# Mutating an antibody Fv against an Asgard MarR family regulator

The target is a MarR family transcriptional regulator from the Asgard group, possibly a single domain of it. The site combines nonpolar helix surfaces with charged side chains and exposed backbone.

Target sequence: MFAGILRSLPPSANFVFYVLDRLGPLPRHRLLDETNLPDRTLGYALEALLKMGLVTKMLDEKDARIRIYDIPSPIIIQA

Starting Fv: VH: EVQLVQSGPELKKPGASVKVSCKASGYTFTTGGLNWVRQAPGQGLEWMGWIITLIGLPTYADDFKGRFVFSLDTSVSTAYLQISSLKAEDTAVYYCERLDNPSNWGQGTLVTVSS VL: DIQVTQSPSSLSASVGDRVTITCITSTDVYNHFNWYQQKPGKVPKLLISGAGILRPGVPSRFSGSGSGTDFTLTISSLQPEDVATYYCLQPRYLPGTFGQGTKVEIK

This is the structural model for those sequences.
């Protein structure tokens, strides 16, 4: 069940959050594949989630050019 | 360098109040969120709740609804935990934790409540 | 509240031993599972998030596995600096729930 804050964000951001919630941490290219969103749309969705603190990113330890996205506290805010 | 610096130890009587601060530096404070976690002496970790720093929206575990209040002062990049009507069972080290990469912990604030 | 049962509560092993710590949740938390290390007198440190994602700077002898309800932290070759209490956390459902901790000592 997703928090009421997610409802105030674009539908694409809600979908990206749902994918990360179900699949766990993913690199950006996997998020493109799993969401089938246009690249620019995924970028806006991730930016909104990052700014709100609902998602974090880290560098892949094998290739620092790769960003891995994760929900740090998927808990959390029940509507 | 990301740092979370907490206020110093507190010795309080039952029924008093305390306000623990957690000052952030080295990143944009309004991005992300902060966990509050406590650890009673000799005991394990206990999750208290979380606050989204952009909008100041707190979430509390049920055991911490009421006497425990999370707040922010974004002008000084500081989060606060206020505990009212202190009880002996509130004696613990209180930590703030940044929910980002890297994950960072404050050094902890010992709050001791004794008669 | 979701129960998180961590076992064992303590263990003693020799340098070089493989160490395994287990946490079991009372409900499916998908891959949302963290492991923390707290060395004596120090603050906790996040080792692993997302069940198996090793955090930057954490030695590769640490690994996490599992999904759903059964989660494992493994230290492939125990080192003297790994003496600590280890905690798991499910951060998926309110309230976040820590395991009771596992104190790891060297024989």
């Amino acid at each position: 069940m997703f928090a009421g804050i997610l409802r105030s964000l674009p539908p694409s951001a809600n979908f990206v959050f749902y994918v990360l919630d179900r699949l766990g941490p993913l690199p950006r290219h996997r998020l493109l594949d799993e969401t089938n969103l246009p690249d620019r749309t995924l970028g806006y969705a991730l930016e909104a989630l990052l700014k709100m603190g609902l998602v974090t990113k880290m560098l892949d330890e094998k290739d620092a050019r790769i960003r891995i996205y994760d929900i740090p506290s998927p808990i959390i805010i029940q509507a | 360098e990301v740092q979370l610096v907490q206020s110093g130890p507190e010795l309080k009587k039952p029924g008093a109040s305390v306000k623990v601060s957690c000052k952030a530096s080295g990143y944009t404070f309004t991005t992300g969120g902060l966990n509050w976690v406590r650890q009673a002496p000799g005991q394990g970790l206990e999750w208290m709740g979380w606050i989204i720093t952009l909008i100041g929206l707190p979430t509390y575990a049920d055991d911490f609804k009421g006497r425990f209040v999370f707040s922010l002062d974004t002008s000084v990049s500081t989060a606060y935990l206020q505990i009212s009507s202190l009880k002996a069972e509130d004696t613990a080290v209180y930590y703030c934790e940044r929910l980002d990469n890297p994950s960072n912990w404050g050094q902890g604030t010992l709050v001791t409540v004794s008669s | 509240d979701i129960q998180v049962t961590q076992s064992p509560s303590s263990l003693s092993a020799s340098v070089g031993d493989r160490v395994t710590i287990t946490c079991i949740t009372s409900t499916d938390v998908y891959n949302h599972f963290n492991w923390y290390q707290q060395k004596p007198g120090k603050v906790p440190k996040l080792l692993i998030s997302g069940a198996g994602i090793l955090r930057p700077g954490v030695p590769s002898r640490f690994s996490g596995s599992g999904s759903g309800t059964d989660f494992t932290l493994t230290i492939s070759s125990l080192q003297p600096e790994d003496v600590a209490t280890y905690y798991c956390l499910q951060p998926r459902y309110l309230p976040g729930t820590f395991g009771q901790g596992t104190k790891v000592e060297i024989k």

Binder residues are labelled HC (heavy chain) or LC (light chain) and numbered sequentially along each chain; unlabelled residues belong to the target. Each variant is compared with the parent sequence, the best design up to that point. All structures are modelled, so every effect on binding is a prediction rather than a measurement.

## HC T30S, LC Y30K and LC G50L

HC Thr30 grazes Lys51, LC Tyr30 packs against and hydrogen-bonds to Arg22, and LC Gly50 lies close to Pro25 and Asp70. Computed binding goes down sharply, and the variant has no reliable pose. Leucine may crowd a space that suits glycine, though the mutations cannot be judged separately.

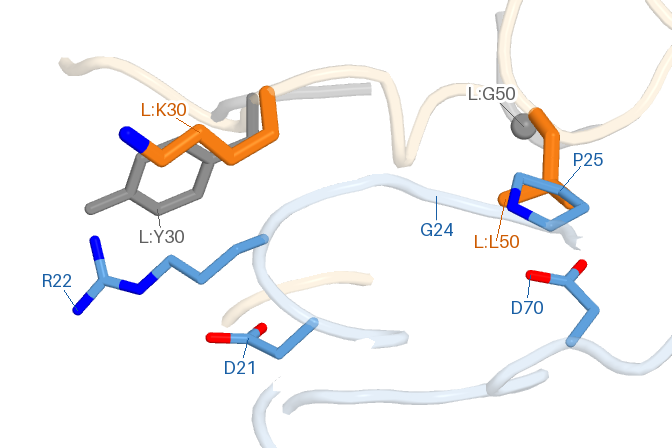
LC Y30K and G50L are overlaid on the parent pose near Arg22, Pro25 and Asp70, with old side chains gray, new ones orange and target residues blue. Each close-up shows one of several predicted models, with close polar atoms joined by dashes; the text goes by what most predictions agree on, which may be fewer bonds.

## LC R92E and LC G96N

LC Arg92 forms a salt bridge with Asp21, while LC Gly96 has no lasting contact. The pair sends computed binding far down, leaving the placement uncertain. Glutamate would put a negative charge beside Asp21, a plausible source of repulsion.

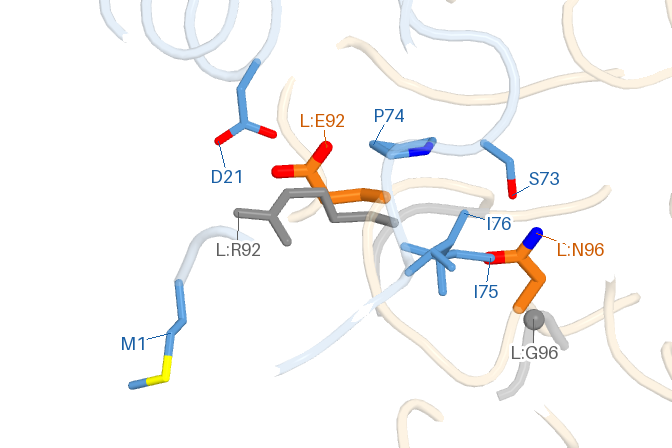
LC R92E and G96N are overlaid on the parent pose near Asp21 and Ser73 to Ile76.

## HC I55L, LC Y30Q and LC P56I

HC Ile55 rests on Ile5 and Met52, LC Tyr30 on Arg22, and LC Pro56 on Met58. Computed binding goes down. No dependable pose emerges, so the cause is unclear, although glutamine lacks the ring that lay against Arg22.

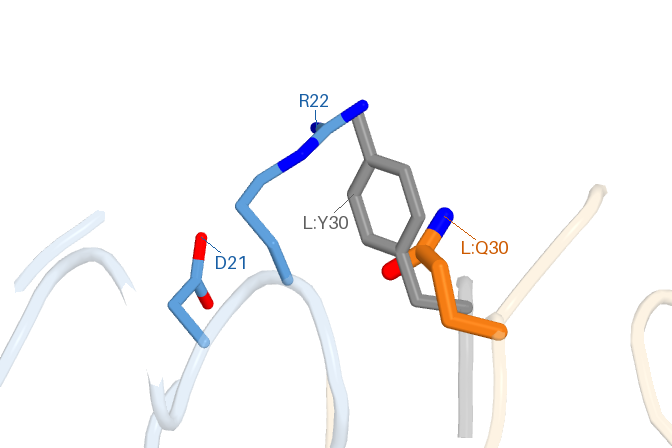
LC Y30Q is shown with Asp21 and Arg22.

## HC L99F, HC D100Q and LC G96L

In the third HC loop, HC Leu99 contacts Pro72 and HC Asp100 contacts Thr56; LC Gly96 makes no steady contact. Computed binding goes down steeply, and the complex cannot be modelled with confidence. Every replacement is larger, which suggests crowding.

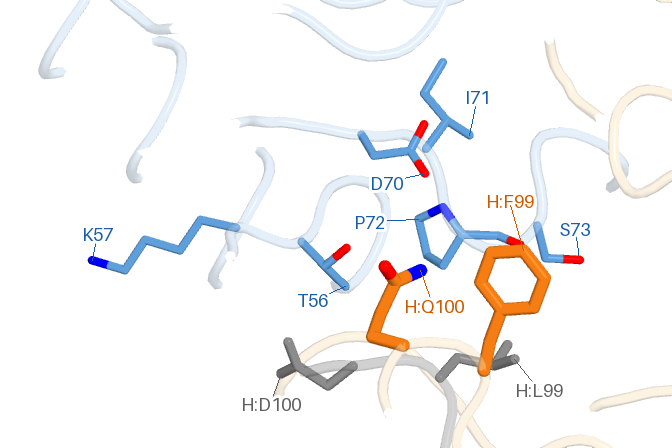
HC L99F and D100Q are overlaid on the parent pose near Thr56 and Pro72.

## HC I52Q, HC L57R and LC Y93E

HC Ile52 packs against Met52 and HC Leu57 against Ile5, while LC Tyr93 brushes Ile75. This variant takes computed binding a long way down and yields no trustworthy pose. Polar and charged groups probably suit these nonpolar partners poorly.

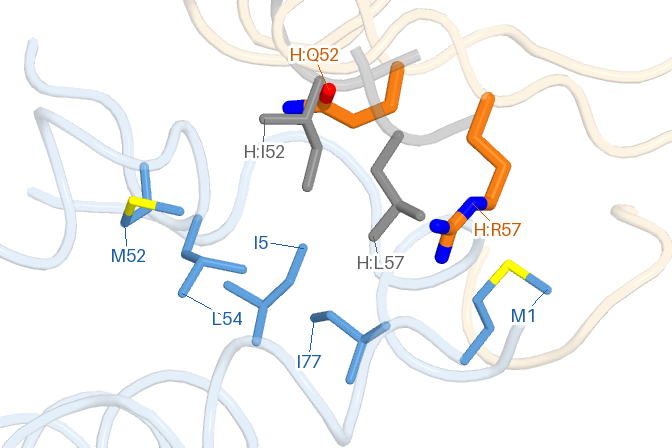
HC I52Q and L57R are shown with Met1, Ile5 and Met52.

## LC H32R, LC P91R and LC Y93I

LC His32 hydrogen-bonds to Asp21 and touches Ile71, LC Pro91 sits on Pro74, and LC Tyr93 only skims Ile75. Computed binding goes up, and the variant becomes the parent sequence.

LC Arg32 forms a salt bridge with Asp21 and hydrogen-bonds to the backbone of Ile71 and Ser73. LC Arg91 pairs with Asp70 and also bonds to the Ile71 backbone, while LC Ile93 meets Gln78. Matching the acidic residues with positive charge likely helps, but each mutation's share is unknown.

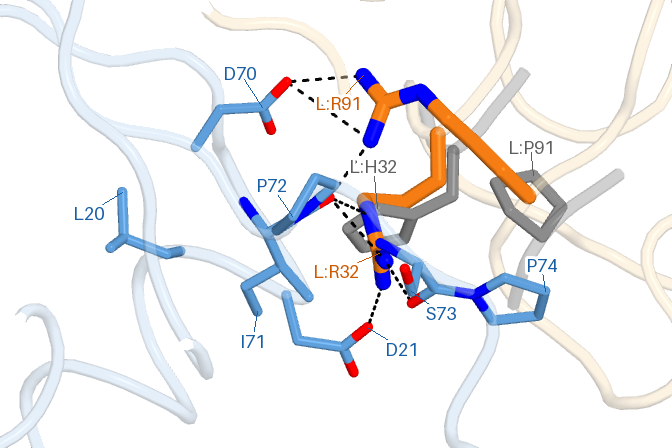
LC H32R and P91R are shown with Asp21, Asp70, Ile71 and Ser73.

## LC Y30T and LC L94I

LC Tyr30 now covers Asp21 as well as Arg22. LC Leu94 packs against Pro74 and Ile75, with a main-chain hydrogen bond to Ile76. Here computed binding goes down.

LC Ile94 keeps those contacts and adds packing on Ile76, but LC Thr30 hardly reaches the target. Losing the tyrosine contacts may contribute, as may a new close approach between the like charges of LC Arg92 and Arg22.

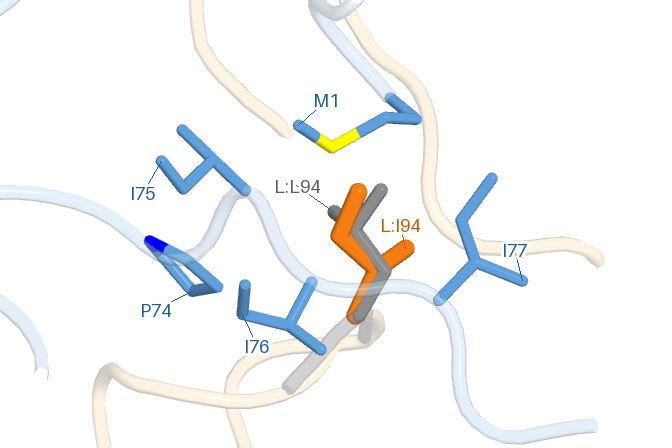
LC L94I is shown with Pro74 to Ile77.

## LC P56N and LC R91M

LC Pro56 lightly touches Glu61, and LC Arg91 holds Asp70 and the Ile71 backbone. With both replaced, computed binding goes down.

LC Asn56 gains a backbone hydrogen bond to Glu61, and LC Met91 settles against Ser73 and Pro74. Methionine cannot reproduce arginine's salt bridge or side-chain hydrogen bonding, which is the likelier explanation.

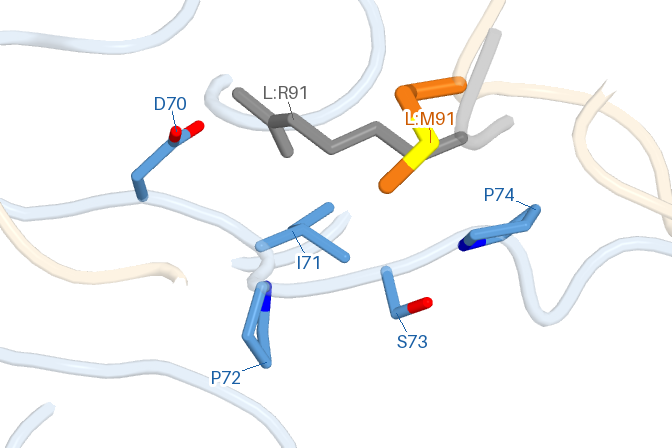
LC R91M is shown with Asp70 to Pro74.

## HC L99W, HC N101D and LC G96R

HC Leu99 lies against Pro72, and LC Gly96 just reaches Pro74. HC Asn101 contacts Lys57 and Met58 and bonds to the Lys57 backbone. Computed binding goes down heavily, with no credible pose. Tryptophan and arginine may be too bulky for these positions.

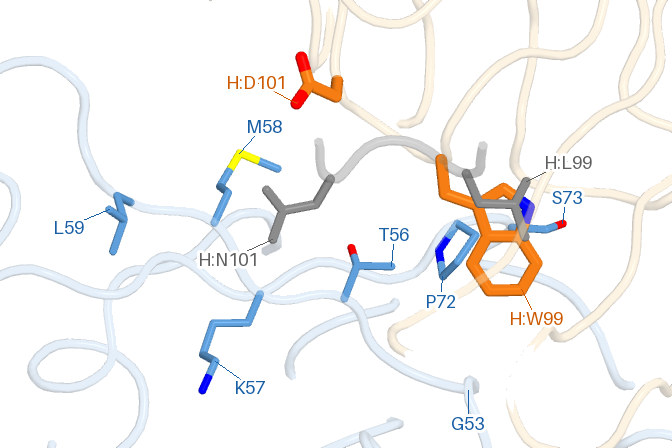
HC L99W and N101D are shown with Lys57, Met58 and Pro72.

## LC R32H and LC L94V

LC Arg32 engages Asp21, Ile71 and Ser73, while LC Leu94 lies along Pro74 to Ile76. Computed binding goes up, so both mutations are carried forward.

The restored LC His32 hydrogen-bonds to the side chain and backbone of Asp21. LC Val94 keeps the main-chain bond and extends its packing to Ile76 and Ile77, and LC Asn31 gains a bond to the Gly24 backbone. The compact valine may fit this stretch more closely. The salt bridge from LC position 32 appears dispensable in this setting.

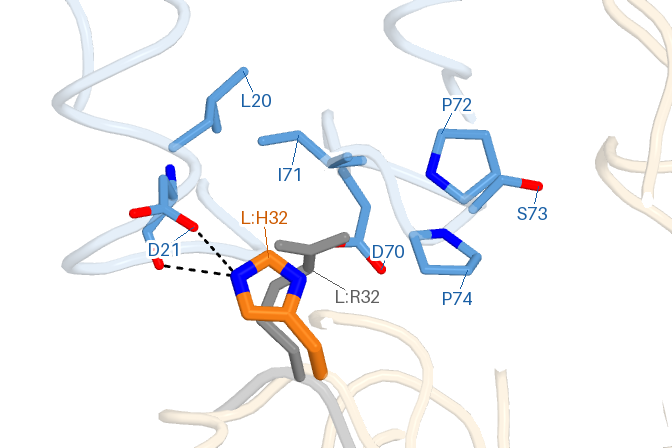
LC R32H is shown with Asp21, Ile71 and Ser73.

## HC L57V, LC I53V and LC R92I

HC Leu57 contacts Met1 and Ile5, and LC Ile53 contacts Pro25 and Met58. LC Arg92 pairs with Asp21 and makes main-chain bonds to Ile75 and Ile76. The result is a large move down in computed binding, without a settled pose. Removing the Asp21 salt bridge is a plausible cause, and the shorter valines may also weaken packing.

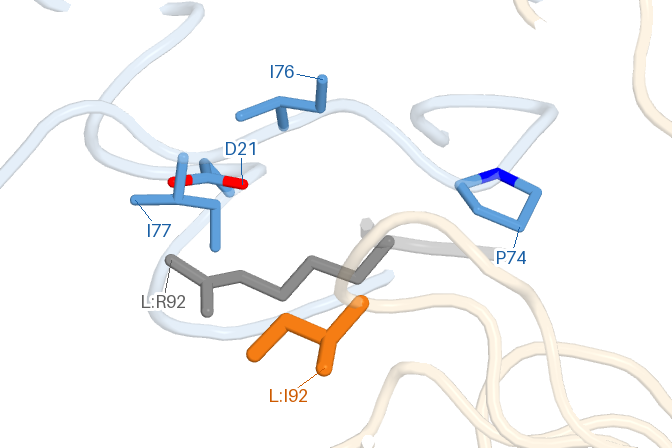
LC R92I is shown with Asp21, Pro74, Ile76 and Ile77.

## HC N101G, LC Y30G and LC V94L

HC Asn101 contacts Lys57 and Met58, LC Tyr30 covers Asp21 and Arg22, and LC Val94 spans Pro74 to Ile77. Computed binding goes down.

Both glycines largely lose touch with the target, and LC Leu94 gives up packing on Ile76 and Ile77. LC His32 also loses its bond to the Asp21 side chain. The decline may reflect these losses together.

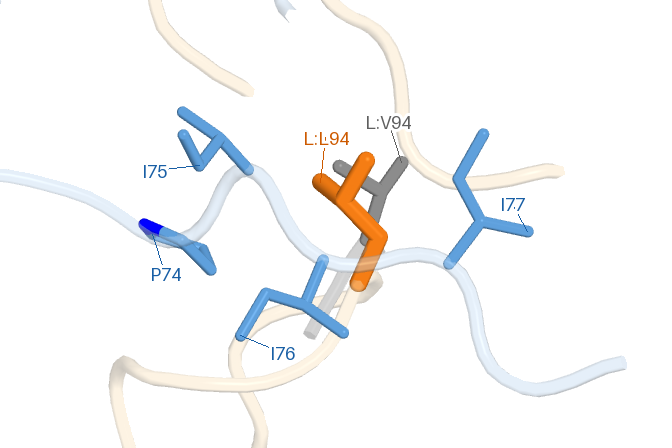
LC V94L is shown with Pro74 to Ile77.

## HC I52T and LC G50M

HC Ile52 has only glancing contact with Phe2, Ile5 and Met52, as does LC Gly50 with Pro25 and Asp70. Computed binding goes down by a wide margin.

HC Thr52 packs against Phe2 and Gly53, and LC Met50 against Gly24 and Pro25. However, LC Asn31 loses Gly24, LC His32 loses Ile71, and LC Ile53 loses Met58. Methionine may wedge the neighboring loops away, consistent with the earlier leucine variant.

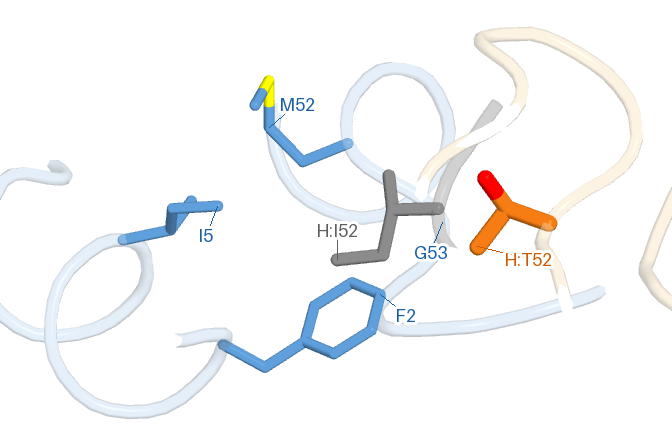
HC I52T is shown with Phe2, Ile5, Met52 and Gly53.

## HC N101D and LC Y30R

HC Asn101 bonds to the Lys57 backbone, and LC Tyr30 to Arg22. Computed binding stays about level, and the parent sequence is retained.

HC Asp101 still touches Met58 and now bonds to the Leu59 backbone. LC Arg30 trades Arg22 for a salt bridge with Asp21, while LC His32 loses its bond to that side chain. Gains and losses seem to cancel. N101D is therefore unlikely to explain the earlier large drop by itself.

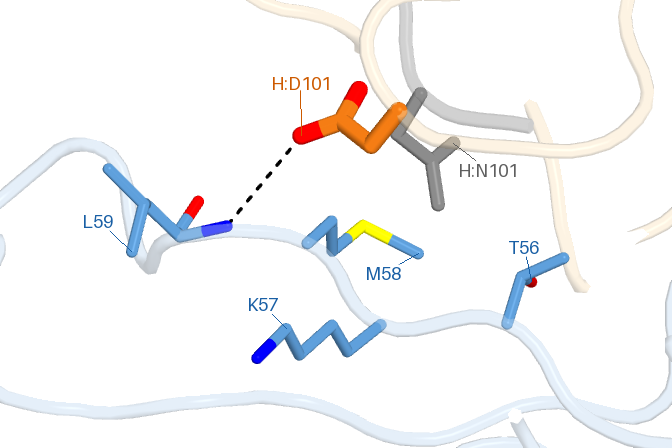
HC N101D is shown with Thr56 to Leu59.

## HC W50G, HC L99I and LC L54K

HC Trp50 packs against Phe2 and Ser73 and bonds to the Pro74 backbone. HC Leu99 contacts Pro72, and LC Leu54 grazes Glu61. Computed binding goes up, making this the new parent sequence.

LC Lys54 forms a salt bridge with Glu61, and HC Ile99 reaches Ser73 as well as Pro72. HC Gly50 makes little contact, but HC Trp47 and HC Ile52 now pack against Ile75, perhaps because removing the large ring opens space. Either the repacking or the charge pair could outweigh the contacts lost with Ile5 and elsewhere.

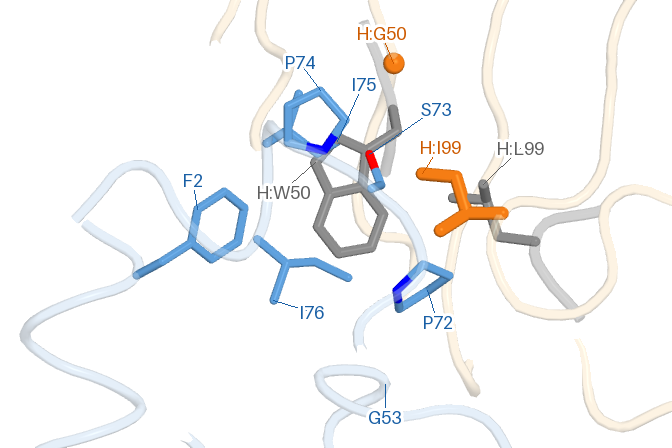
HC W50G and L99I are shown with Phe2 and Pro72 to Ile76.

## HC L57I, HC D100N and LC H32K

HC Leu57 touches Met1, HC Asp100 makes a backbone hydrogen bond to Thr56, and LC His32 bonds to Asp21 and packs against Ile77. Computed binding goes down substantially.

HC Ile57 scarcely reaches Met1, and HC Asn100 touches Thr56 without the hydrogen bond. LC Lys32 bonds to the Leu20 and Gly24 backbone and forms no salt bridge with Asp21. Positive charge alone thus seems insufficient here, although all three mutations may contribute.

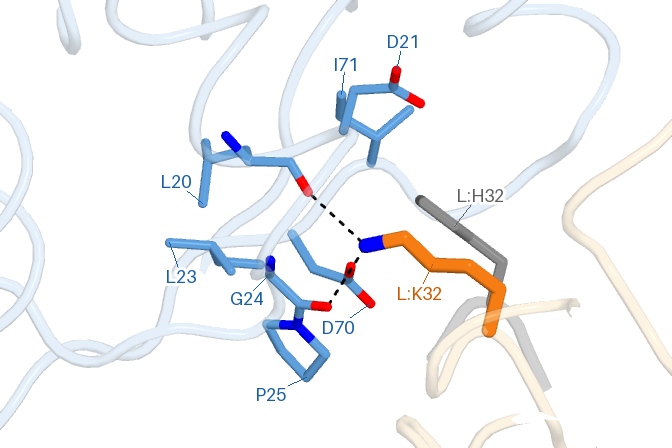
LC H32K is shown with Leu20, Asp21 and Gly24.

## What the target wants from a binder

The best design carries HC W50G and L99I with LC L54K, P91R, Y93I and L94V. Its computed binding is far above that of the starting Fv, and its interface is modelled with confidence.

Final Fv: VH: EVQLVQSGPELKKPGASVKVSCKASGYTFTTGGLNWVRQAPGQGLEWMGGIITLIGLPTYADDFKGRFVFSLDTSVSTAYLQISSLKAEDTAVYYCERIDNPSNWGQGTLVTVSS VL: DIQVTQSPSSLSASVGDRVTITCITSTDVYNHFNWYQQKPGKVPKLLISGAGIKRPGVPSRFSGSGSGTDFTLTISSLQPEDVATYYCLQRRIVPGTFGQGTKVEIK

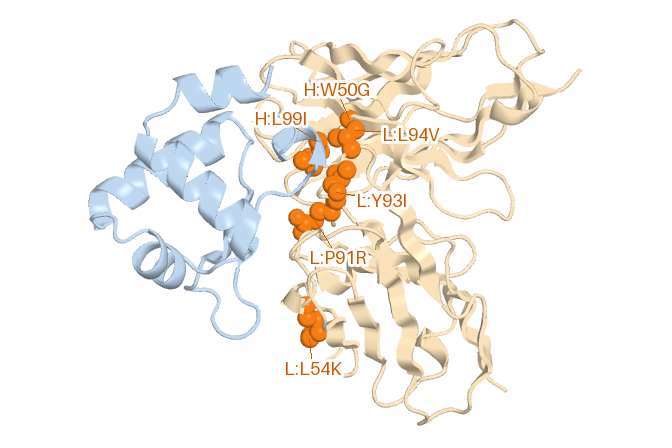
The final complex is shown with the target pale blue, the binder pale orange and side chains that differ from the start as orange spheres.

The predictions favor positive side chains facing the target's acidic residues: LC Arg92 at Asp21, LC Arg91 at Asp70 and LC Lys54 at Glu61. Hydrogen bonds from LC Tyr30, LC Asn31 and LC His32 hold Arg22, Gly24 and Asp21, respectively.

They also favor nonpolar packing along Pro72 to Ile76, supplied by HC Trp47, HC Ile52, HC Ile99 and LC Val94, with glycine at HC position 50 apparently leaving room. Aliphatic residues in the second HC loop cover Met1, Phe2 and Met52, while LC Ile53 covers Pro25 and Met58.

Predicted binding is poorer in variants that enlarge LC Gly50 or LC Gly96, put an aromatic ring at HC position 99, remove arginine from LC position 91 or 92, shrink LC Tyr30, or make HC position 52 polar. Because every variant combines mutations, these preferences remain inferences.